Shaping a nanobody against the ribonuclease VapC

The starting design is a 123-residue nanobody that sits against the ribonuclease VapC from Sphingobacteriaceae, using all three of its CDR loops and part of its framework. Every structure and binding effect described here is predicted by computation, and none has been measured in a laboratory.

The target sequence is: MNIILVDTSVWVNFFKGNSTRSSLHLKQSLSNTLVATCPTIVQEVLQGVRLDQDFAKIKSMFDETMQLREDQYQLSIESAILYRKLRSVGVTIRKPNDCLIATYAIKNNLAVLHDDKDFDFIAANSELRIVKP

The starting binder sequence is: EVQLVESGGGLVQPGRSLTLSCAASGFTDDDHIMGWYRQAPGKQRELVAAIRDGSAMYADSVKGRFTISRDNAKNSIYLQMNSLRPEDTALYYCAKRRWTGGDPVVVGFWKYWGQGTQVTVSS

The two are predicted to dock like this:
Amino acid sequence: MNIILVDTSVWVNFFKGNSTRSSLHLKQSLSNTLVATCPTIVQEVLQGVRLDQDFAKIKSMFDETMQLREDQYQLSIESAILYRKLRSVGVTIRKPNDCLIATYAIKNNLAVLHDDKDFDFIAANSELRIVKP
Amino acid sequence: EVQLVESGGGLVQPGRSLTLSCAASGFTDDDHIMGWYRQAPGKQRELVAAIRDGSAMYADSVKGRFTISRDNAKNSIYLQMNSLRPEDTALYYCAKRRWTGGDPVVVGFWKYWGQGTQVTVSS
Repeated sequence: MNIILVDTSVWVNFFKGNSTRSSLHLKQSLSNTLVATCPTIVQEVLQGVRLDQDFAKIKSMFDETMQLREDQYQLSIESAILYRKLRSVGVTIRKPNDCLIATYAIKNNLAVLHDDKDFDFIAANSELRIVKP
Repeated sequence: EVQLVESGGGLVQPGRSLTLSCAASGFTDDDHIMGWYRQAPGKQRELVAAIRDGSAMYADSVKGRFTISRDNAKNSIYLQMNSLRPEDTALYYCAKRRWTGGDPVVVGFWKYWGQGTQVTVSS
């Protein structure tokens, strides 16, 4: 069973109709792939939606995903540890939430589909796996 | 048209077992994911297990206790539920994914849903 965690960057490109390798991969694999989400991704996507009609539709779609659930306090500590480890080897992640999303993926043994190069840097220096479209 | 009919629910004591069945009709064999969802009163519907080509996934809350299986000849999937707990009490739905176009925002990831079968686990 193929299960992927789809990052906010891919969802944004997907909804905008921007054809990236990752947004096309998402579109082409939906029939045979389970899509996971986490609270951070859901918040990032939904907070950017302007129309209530679109908000309701996108929320309904997210309700059908495999929703990752973790103890938030423990997850926050682990995400901070990851960020500090990356910085100690010269990798500075610009968006702290990318470490949080990566921690969700690592804990659940899922690869991340992304349009954000920071995930490549995280993967090179951690247990994180990346979907390579 | 595709129809999904669940059966096998009931009232059972904690620690006992049940097998749910979902019979699908109105479609030809194709490569597709089928799954079981459950919804307890006042809670969101959650994915319990899914299967494609004999490959299965399980929610963490049911791993080691539940087993999904598929019989292509009967167009059916099954959920063997062992070591049942009160928190497994829910309406259990069968679902089938057949993404043939459109946007999942508009049409959803799961195109077909059954009506549900009730499982109640109480002492």

Residues are numbered sequentially along each chain, not by an antibody scheme. In the binder's CDR3, Pro104, Val105 and Phe109 lie on a largely hydrophobic patch that includes target Phe14, Phe15, Leu30, Val35, Ile58 and Met61. Binder Arg97, Trp99 and Trp110 meet the target stretch from Leu30 to Leu34, while CDR1 and CDR2 gather around the target's N-terminus. From the framework, binder Tyr37 hydrogen bonds to the backbone of target Glu64. Each design below is made from, and compared with, the best so far, called the incumbent.

Relative to the starting design, W99S strengthens the predicted association with the target. The CDR3 tryptophan rests against target Leu30 and Ser31, whereas serine only grazes Ser31. Lost contact does not explain a gain by itself, though removing the bulky ring may let the loop settle more comfortably. W99S is carried forward in the new incumbent.

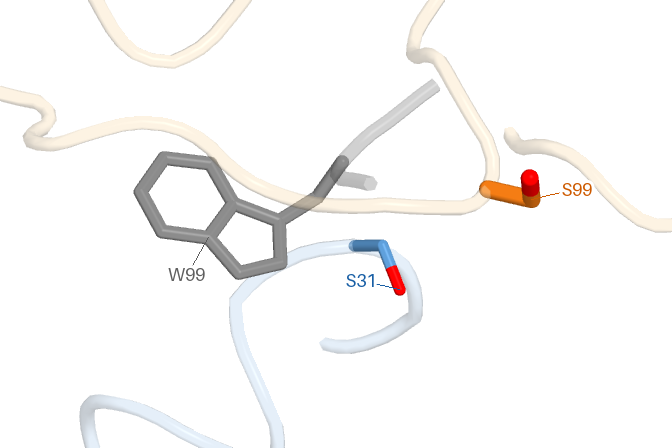
W99S beside target Ser31, with the old side chain in gray, the new one in orange and the target in blue. These views use one predicted model apiece and draw its polar contacts as dashes; the description keeps to bonds found in a majority of the models.

I51F is likely a large setback. Binder Ile51, in CDR2, only brushes target Met1, yet with phenylalanine there the binder has no reliable modelled position. So slight a contact cannot account for this. The residue usually points into a nanobody's core, where a larger ring could distort CDR2. The incumbent stays.

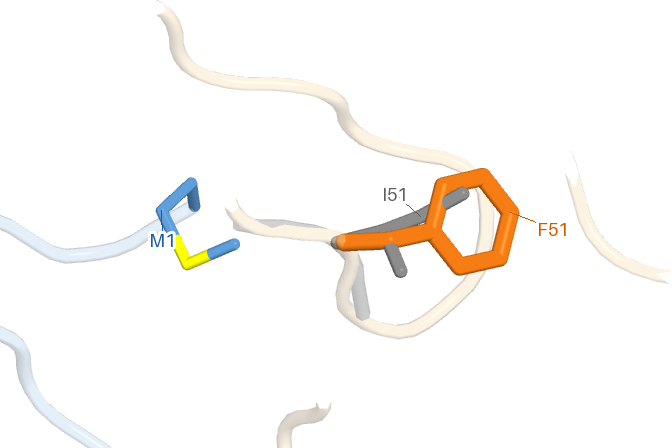
I51F near target Met1.

For W110L, the computed verdict is a large loss. Trp110, in the binder's CDR3, lies against target Leu34 and Glu64, and the leucine variant cannot be placed with confidence. Leucine is also hydrophobic, so the breadth and flat shape of the indole ring are probably what this site needs. Tryptophan is retained.

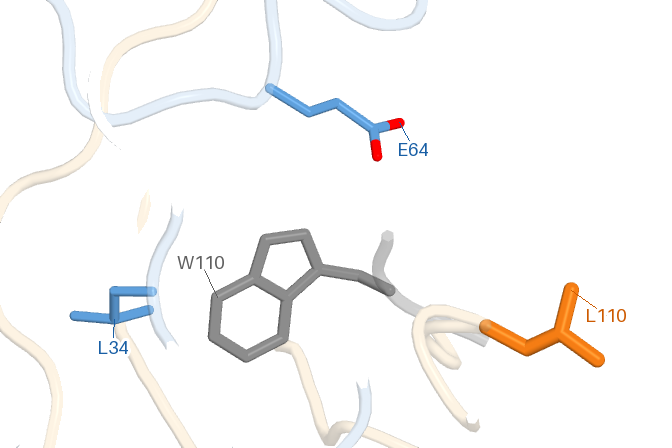
W110L with target Leu34 and Glu64.

Carrying R52L, the binder is expected to attach about as firmly as the incumbent. At this CDR2 position, leucine touches target Met1 and Asn32 just as arginine does. This suggests that the positive charge is dispensable and that a hydrocarbon chain can do the same job. With no advantage, the mutation is not kept.

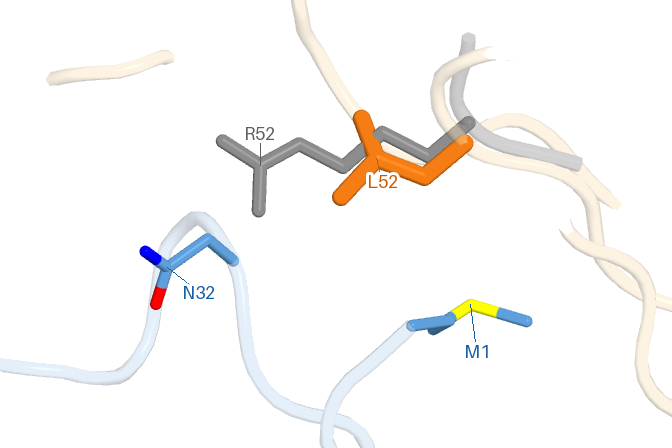
R52L with target Met1 and Asn32.

Relative to the incumbent, R97G greatly weakens the modelled association. In the incumbent, binder Arg97 at the base of CDR3 hydrogen bonds to the backbone of target Leu30 and Thr33. Glycine leaves no side chain to reach them and may also loosen the loop. No trustworthy arrangement of the complex emerges, and the design is dropped.

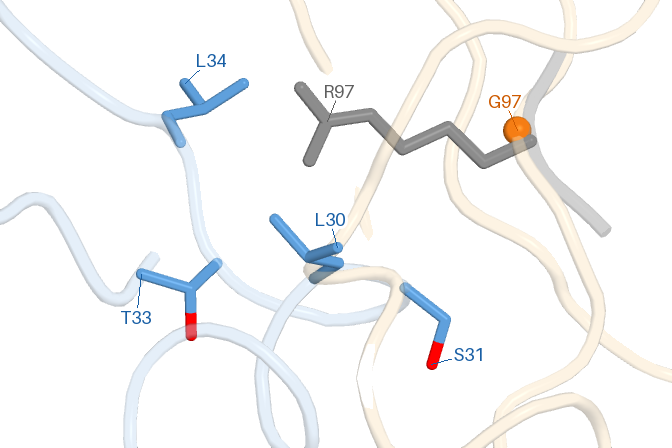
R97G with target Leu30, Ser31, Thr33 and Leu34.

G102A is likely a wash. Glycine and alanine at this CDR3 position both merely skim target Leu30, so the added methyl group seems to have little to do. Elsewhere, binder Leu47 gains contact with target Met66, and binder Ala50 with target Leu34, without net predicted benefit. The incumbent is unchanged.

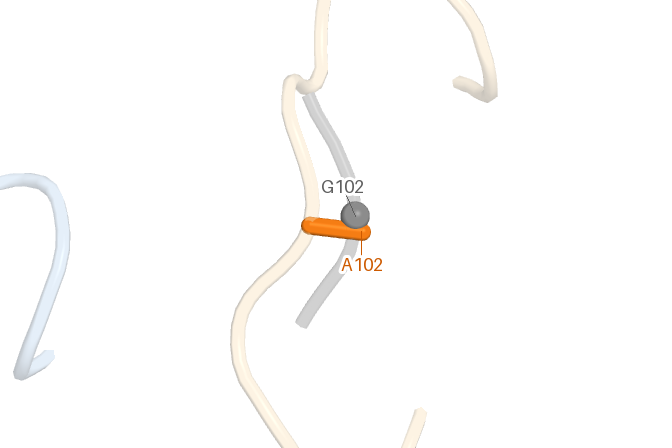
G102A, with no target residue close enough to be drawn.

The computed verdict on R98K is neutral. Arginine and lysine at this CDR3 position each make only glancing contact with target Ser31. Exchanging one long, positive side chain for another at the edge of the interface probably changes little that the target encounters. Arginine stays.

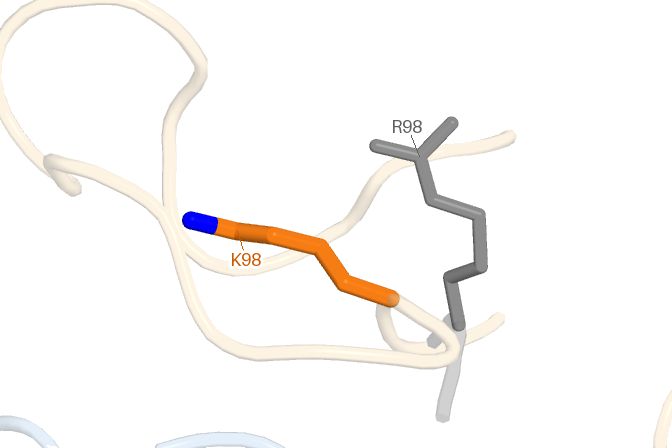
R98K, with no target residue near enough to appear.

With R97N, the binder is predicted to attach far less firmly. Arginine's hydrogen bonds to the backbone of target Leu30 and Thr33 give way to a complex too uncertain to describe. Asparagine can donate hydrogen bonds too, but it is much shorter and probably cannot span the gap. The mutation is discarded.

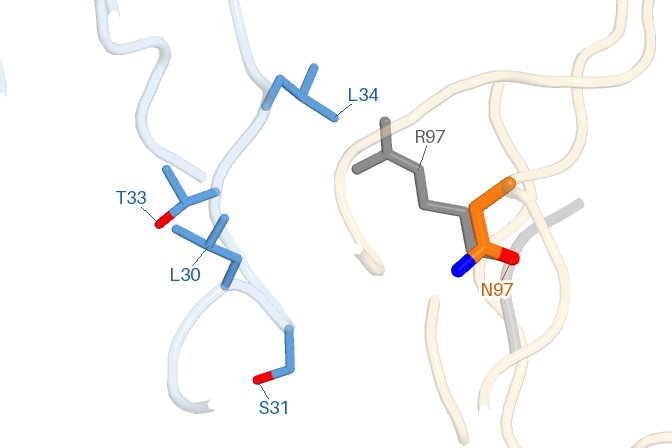
R97N with target Leu30, Ser31, Thr33 and Leu34.

Compared with the incumbent, R52V weakens the predicted association. Where arginine meets target Met1 and Asn32, valine meets target Asn2, Ile3 and Leu34. Binder Leu47 picks up target Met66, but target Met1 loses both its contact with binder Ile33 and the hydrogen bond between its backbone and binder Ser55. The short, beta-branched side chain appears to change how the target's N-terminus is held. It is not adopted.

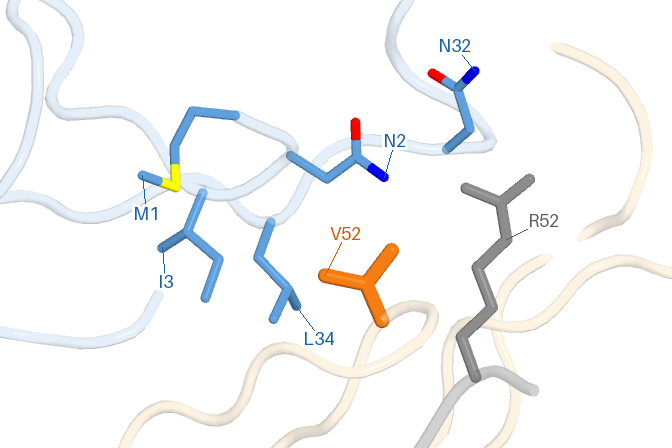
R52V with target Met1, Asn2, Ile3, Asn32 and Leu34.

V105E is likely a major setback. The CDR3 valine nestles among target Phe15, Lys57 and Ile58, while glutamate finds no lasting contact. Burying a charge against this mostly nonpolar surface is presumably too costly, even with a lysine nearby. New contacts from binder Ala50 to target Leu34 and from binder Phe109 to target Trp11 do not compensate, and valine stays.

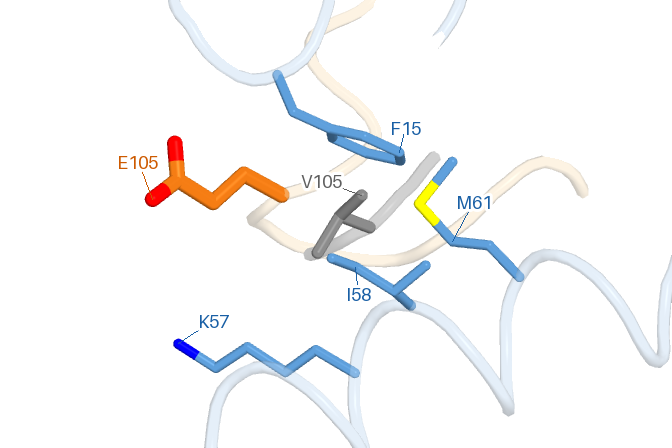
V105E with target Phe15, Lys57, Ile58 and Met61.

For F109H, the prediction is a heavy loss. Phe109, in the binder's CDR3, fits against target Leu30, Val35, Met61, Glu64 and Thr65, and its backbone hydrogen bonds to that glutamate. With histidine, no dependable binding geometry is found. A smaller, more polar ring is probably a poor match for the aliphatic side chains lining this site. The incumbent stands.

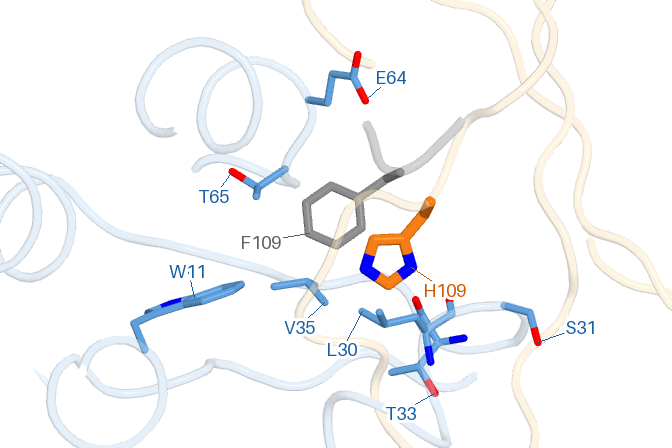
F109H among target residues including Trp11, Leu30, Val35, Glu64 and Thr65.

Carrying P104T, the binder is expected to hold much less firmly. The CDR3 proline sits against target Phe14, Leu30 and Met61, but threonine keeps no consistent contact. The interface also shifts: binder Val105 loses target Lys57, and binder Phe109 no longer presses against target Glu64. In exchange, binder Ile33 forms a backbone hydrogen bond with target Ser31, and binder Ala50 and Thr100 reach target Leu34 and Gln28, respectively. Proline probably supplies both a nonpolar surface and a rigid turn that positions its neighbours, and it is retained.

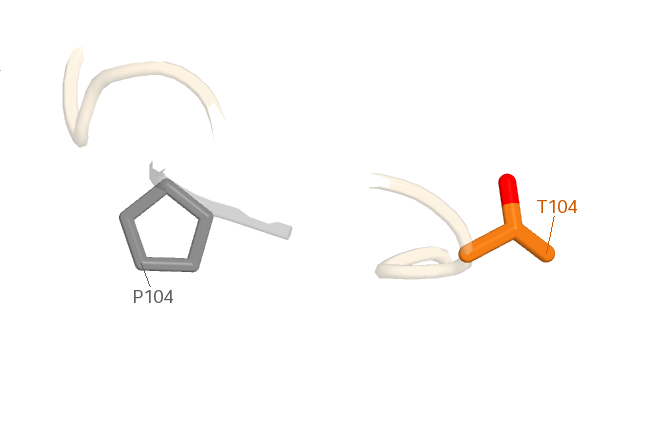
P104T, with no target residue close enough to be shown.

Relative to the incumbent, V105Q weakens the computed association. Glutamine preserves valine's contacts with target Phe15 and Ile58 but loses the one with Lys57. The penalty is smaller than for glutamate, consistent with a site that prefers a compact hydrophobic group and tolerates a neutral polar one better than a negative charge. Valine again stays.

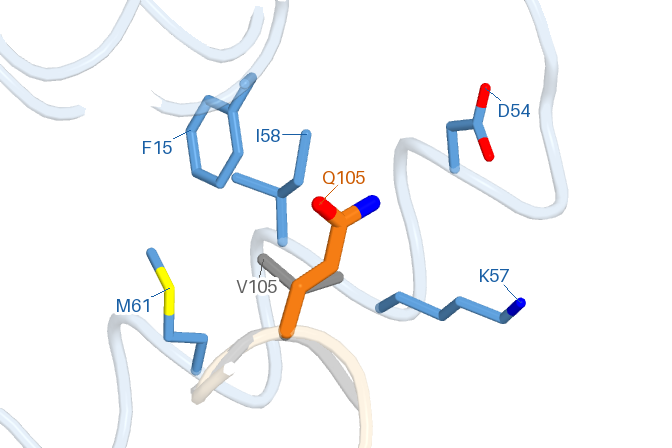
V105Q with target Phe15, Asp54, Lys57, Ile58 and Met61.

R52F is likely a setback. The ring leans on target Ile3 in place of arginine's partners, Met1 and Asn32. Binder Leu47 gains target Met66, but binder Ile33 loses target Leu34, and binder Ser55 loses both its packing and its hydrogen bond with target Met1. That bond also disappears with valine, which points to a disturbed target N-terminus as a shared cause. The design is set aside.

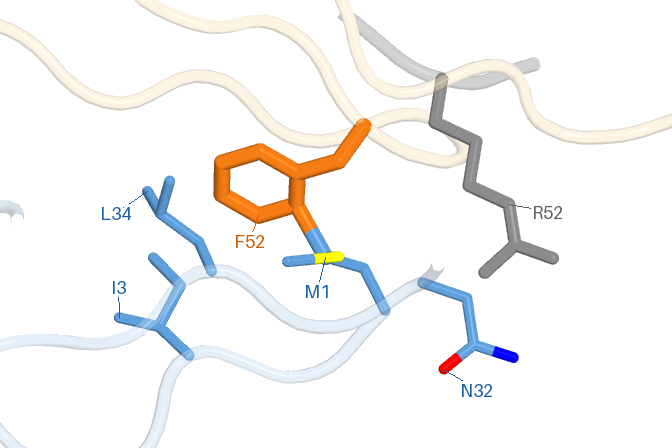
R52F with target Met1, Ile3, Asn32 and Leu34.

The predicted verdict on R52Q is neutral. Glutamine keeps arginine's contact with target Met1 but not with Asn32, and binder Ala50 and Met57 also come against that methionine. Like leucine, glutamine is flexible and unbranched at its beta carbon, which may be why both fit where valine and phenylalanine fare worse. The incumbent remains.

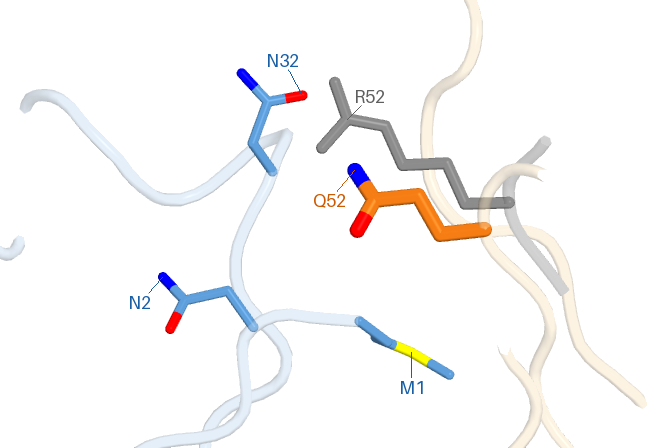
R52Q with target Met1, Asn2 and Asn32.

With R97P, the modelled binder attaches far less firmly. Proline cannot replace arginine's hydrogen bonds to the backbone of target Leu30 and Thr33, and the variant has no convincing placement. Like glycine and asparagine, it probably lacks reach, and it may also bend the base of CDR3. It is not kept.

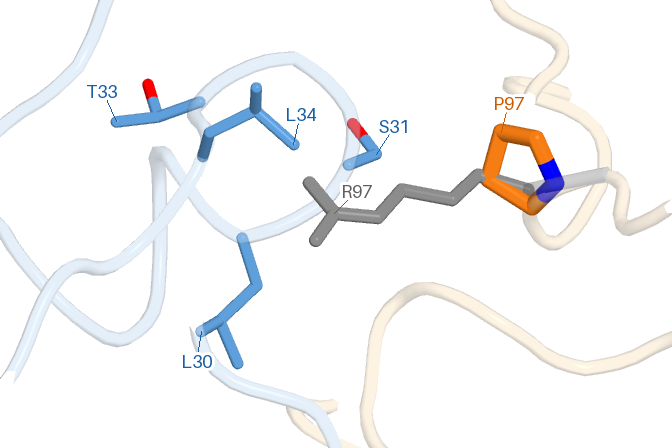
R97P with target Leu30, Ser31, Thr33 and Leu34.

Against the incumbent, D103A weakens the predicted association. Aspartate and alanine at this CDR3 position both only brush target Phe14, so the contacts do not explain the result. Aspartate often stabilizes turns and might do so here, just ahead of binder Pro104. It stays in place.

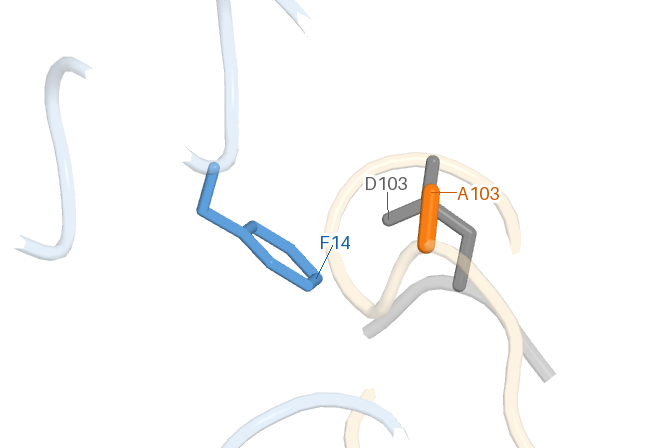
D103A near target Phe14.

R97F is likely an improvement. Arginine's hydrogen bonds to the backbone of target Leu30 and Thr33 are replaced by a ring lying against target Ser31, Thr33 and Leu34. Binder Leu47, Ala50 and Arg98 gain contact with target Met66, Met1 and Leu30, respectively, while binder Ile33 lets go of target Asn32 and Thr33, and binder Arg52 of target Met1. Taken with glycine, asparagine and proline, this suggests that the position needs a side chain large enough to fill the gap, and that arginine's charge and hydrogen bonds are replaceable. R97F is carried forward.

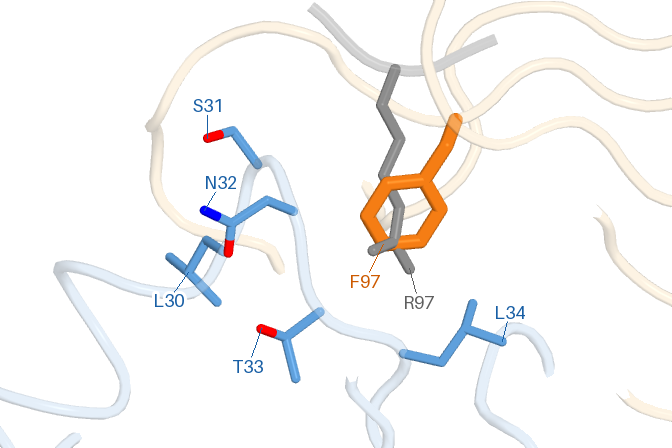
R97F with target Leu30, Ser31, Asn32, Thr33 and Leu34.

The best design overall carries W99S and R97F. It is predicted to bind far better than the starting design, although its modelled interface is only moderately certain.

Its sequence is: EVQLVESGGGLVQPGRSLTLSCAASGFTDDDHIMGWYRQAPGKQRELVAAIRDGSAMYADSVKGRFTISRDNAKNSIYLQMNSLRPEDTALYYCAKFRSTGGDPVVVGFWKYWGQGTQVTVSS

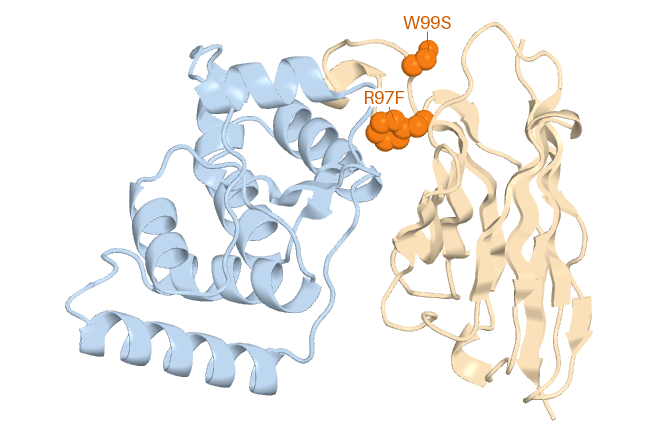
The whole final complex, with the target in pale blue, the binder in pale orange and the side chains changed by W99S and R97F as orange spheres.

For this target, the predictions favor an interface carried by hydrophobic side chains in CDR3. On the binder, that means a proline at 104 and a compact nonpolar residue at 105 against the target's helices, with phenylalanine at 109 and tryptophan at 110 alongside. Binder position 97 calls for a large side chain, phenylalanine being the best of those tried, while 99 does better with serine than with tryptophan. Binder position 52 accepts arginine, leucine or glutamine, all of which preserve the hydrogen bond from binder Ser55 to target Met1.

The predictions disfavor polar or charged replacements at binder positions 104, 105 and 109, short side chains at 97, leucine at 110, and valine or phenylalanine at 52. They also favor leaving binder Ile51 and Asp103 alone, since a residue can matter even when it makes almost no contact with the target.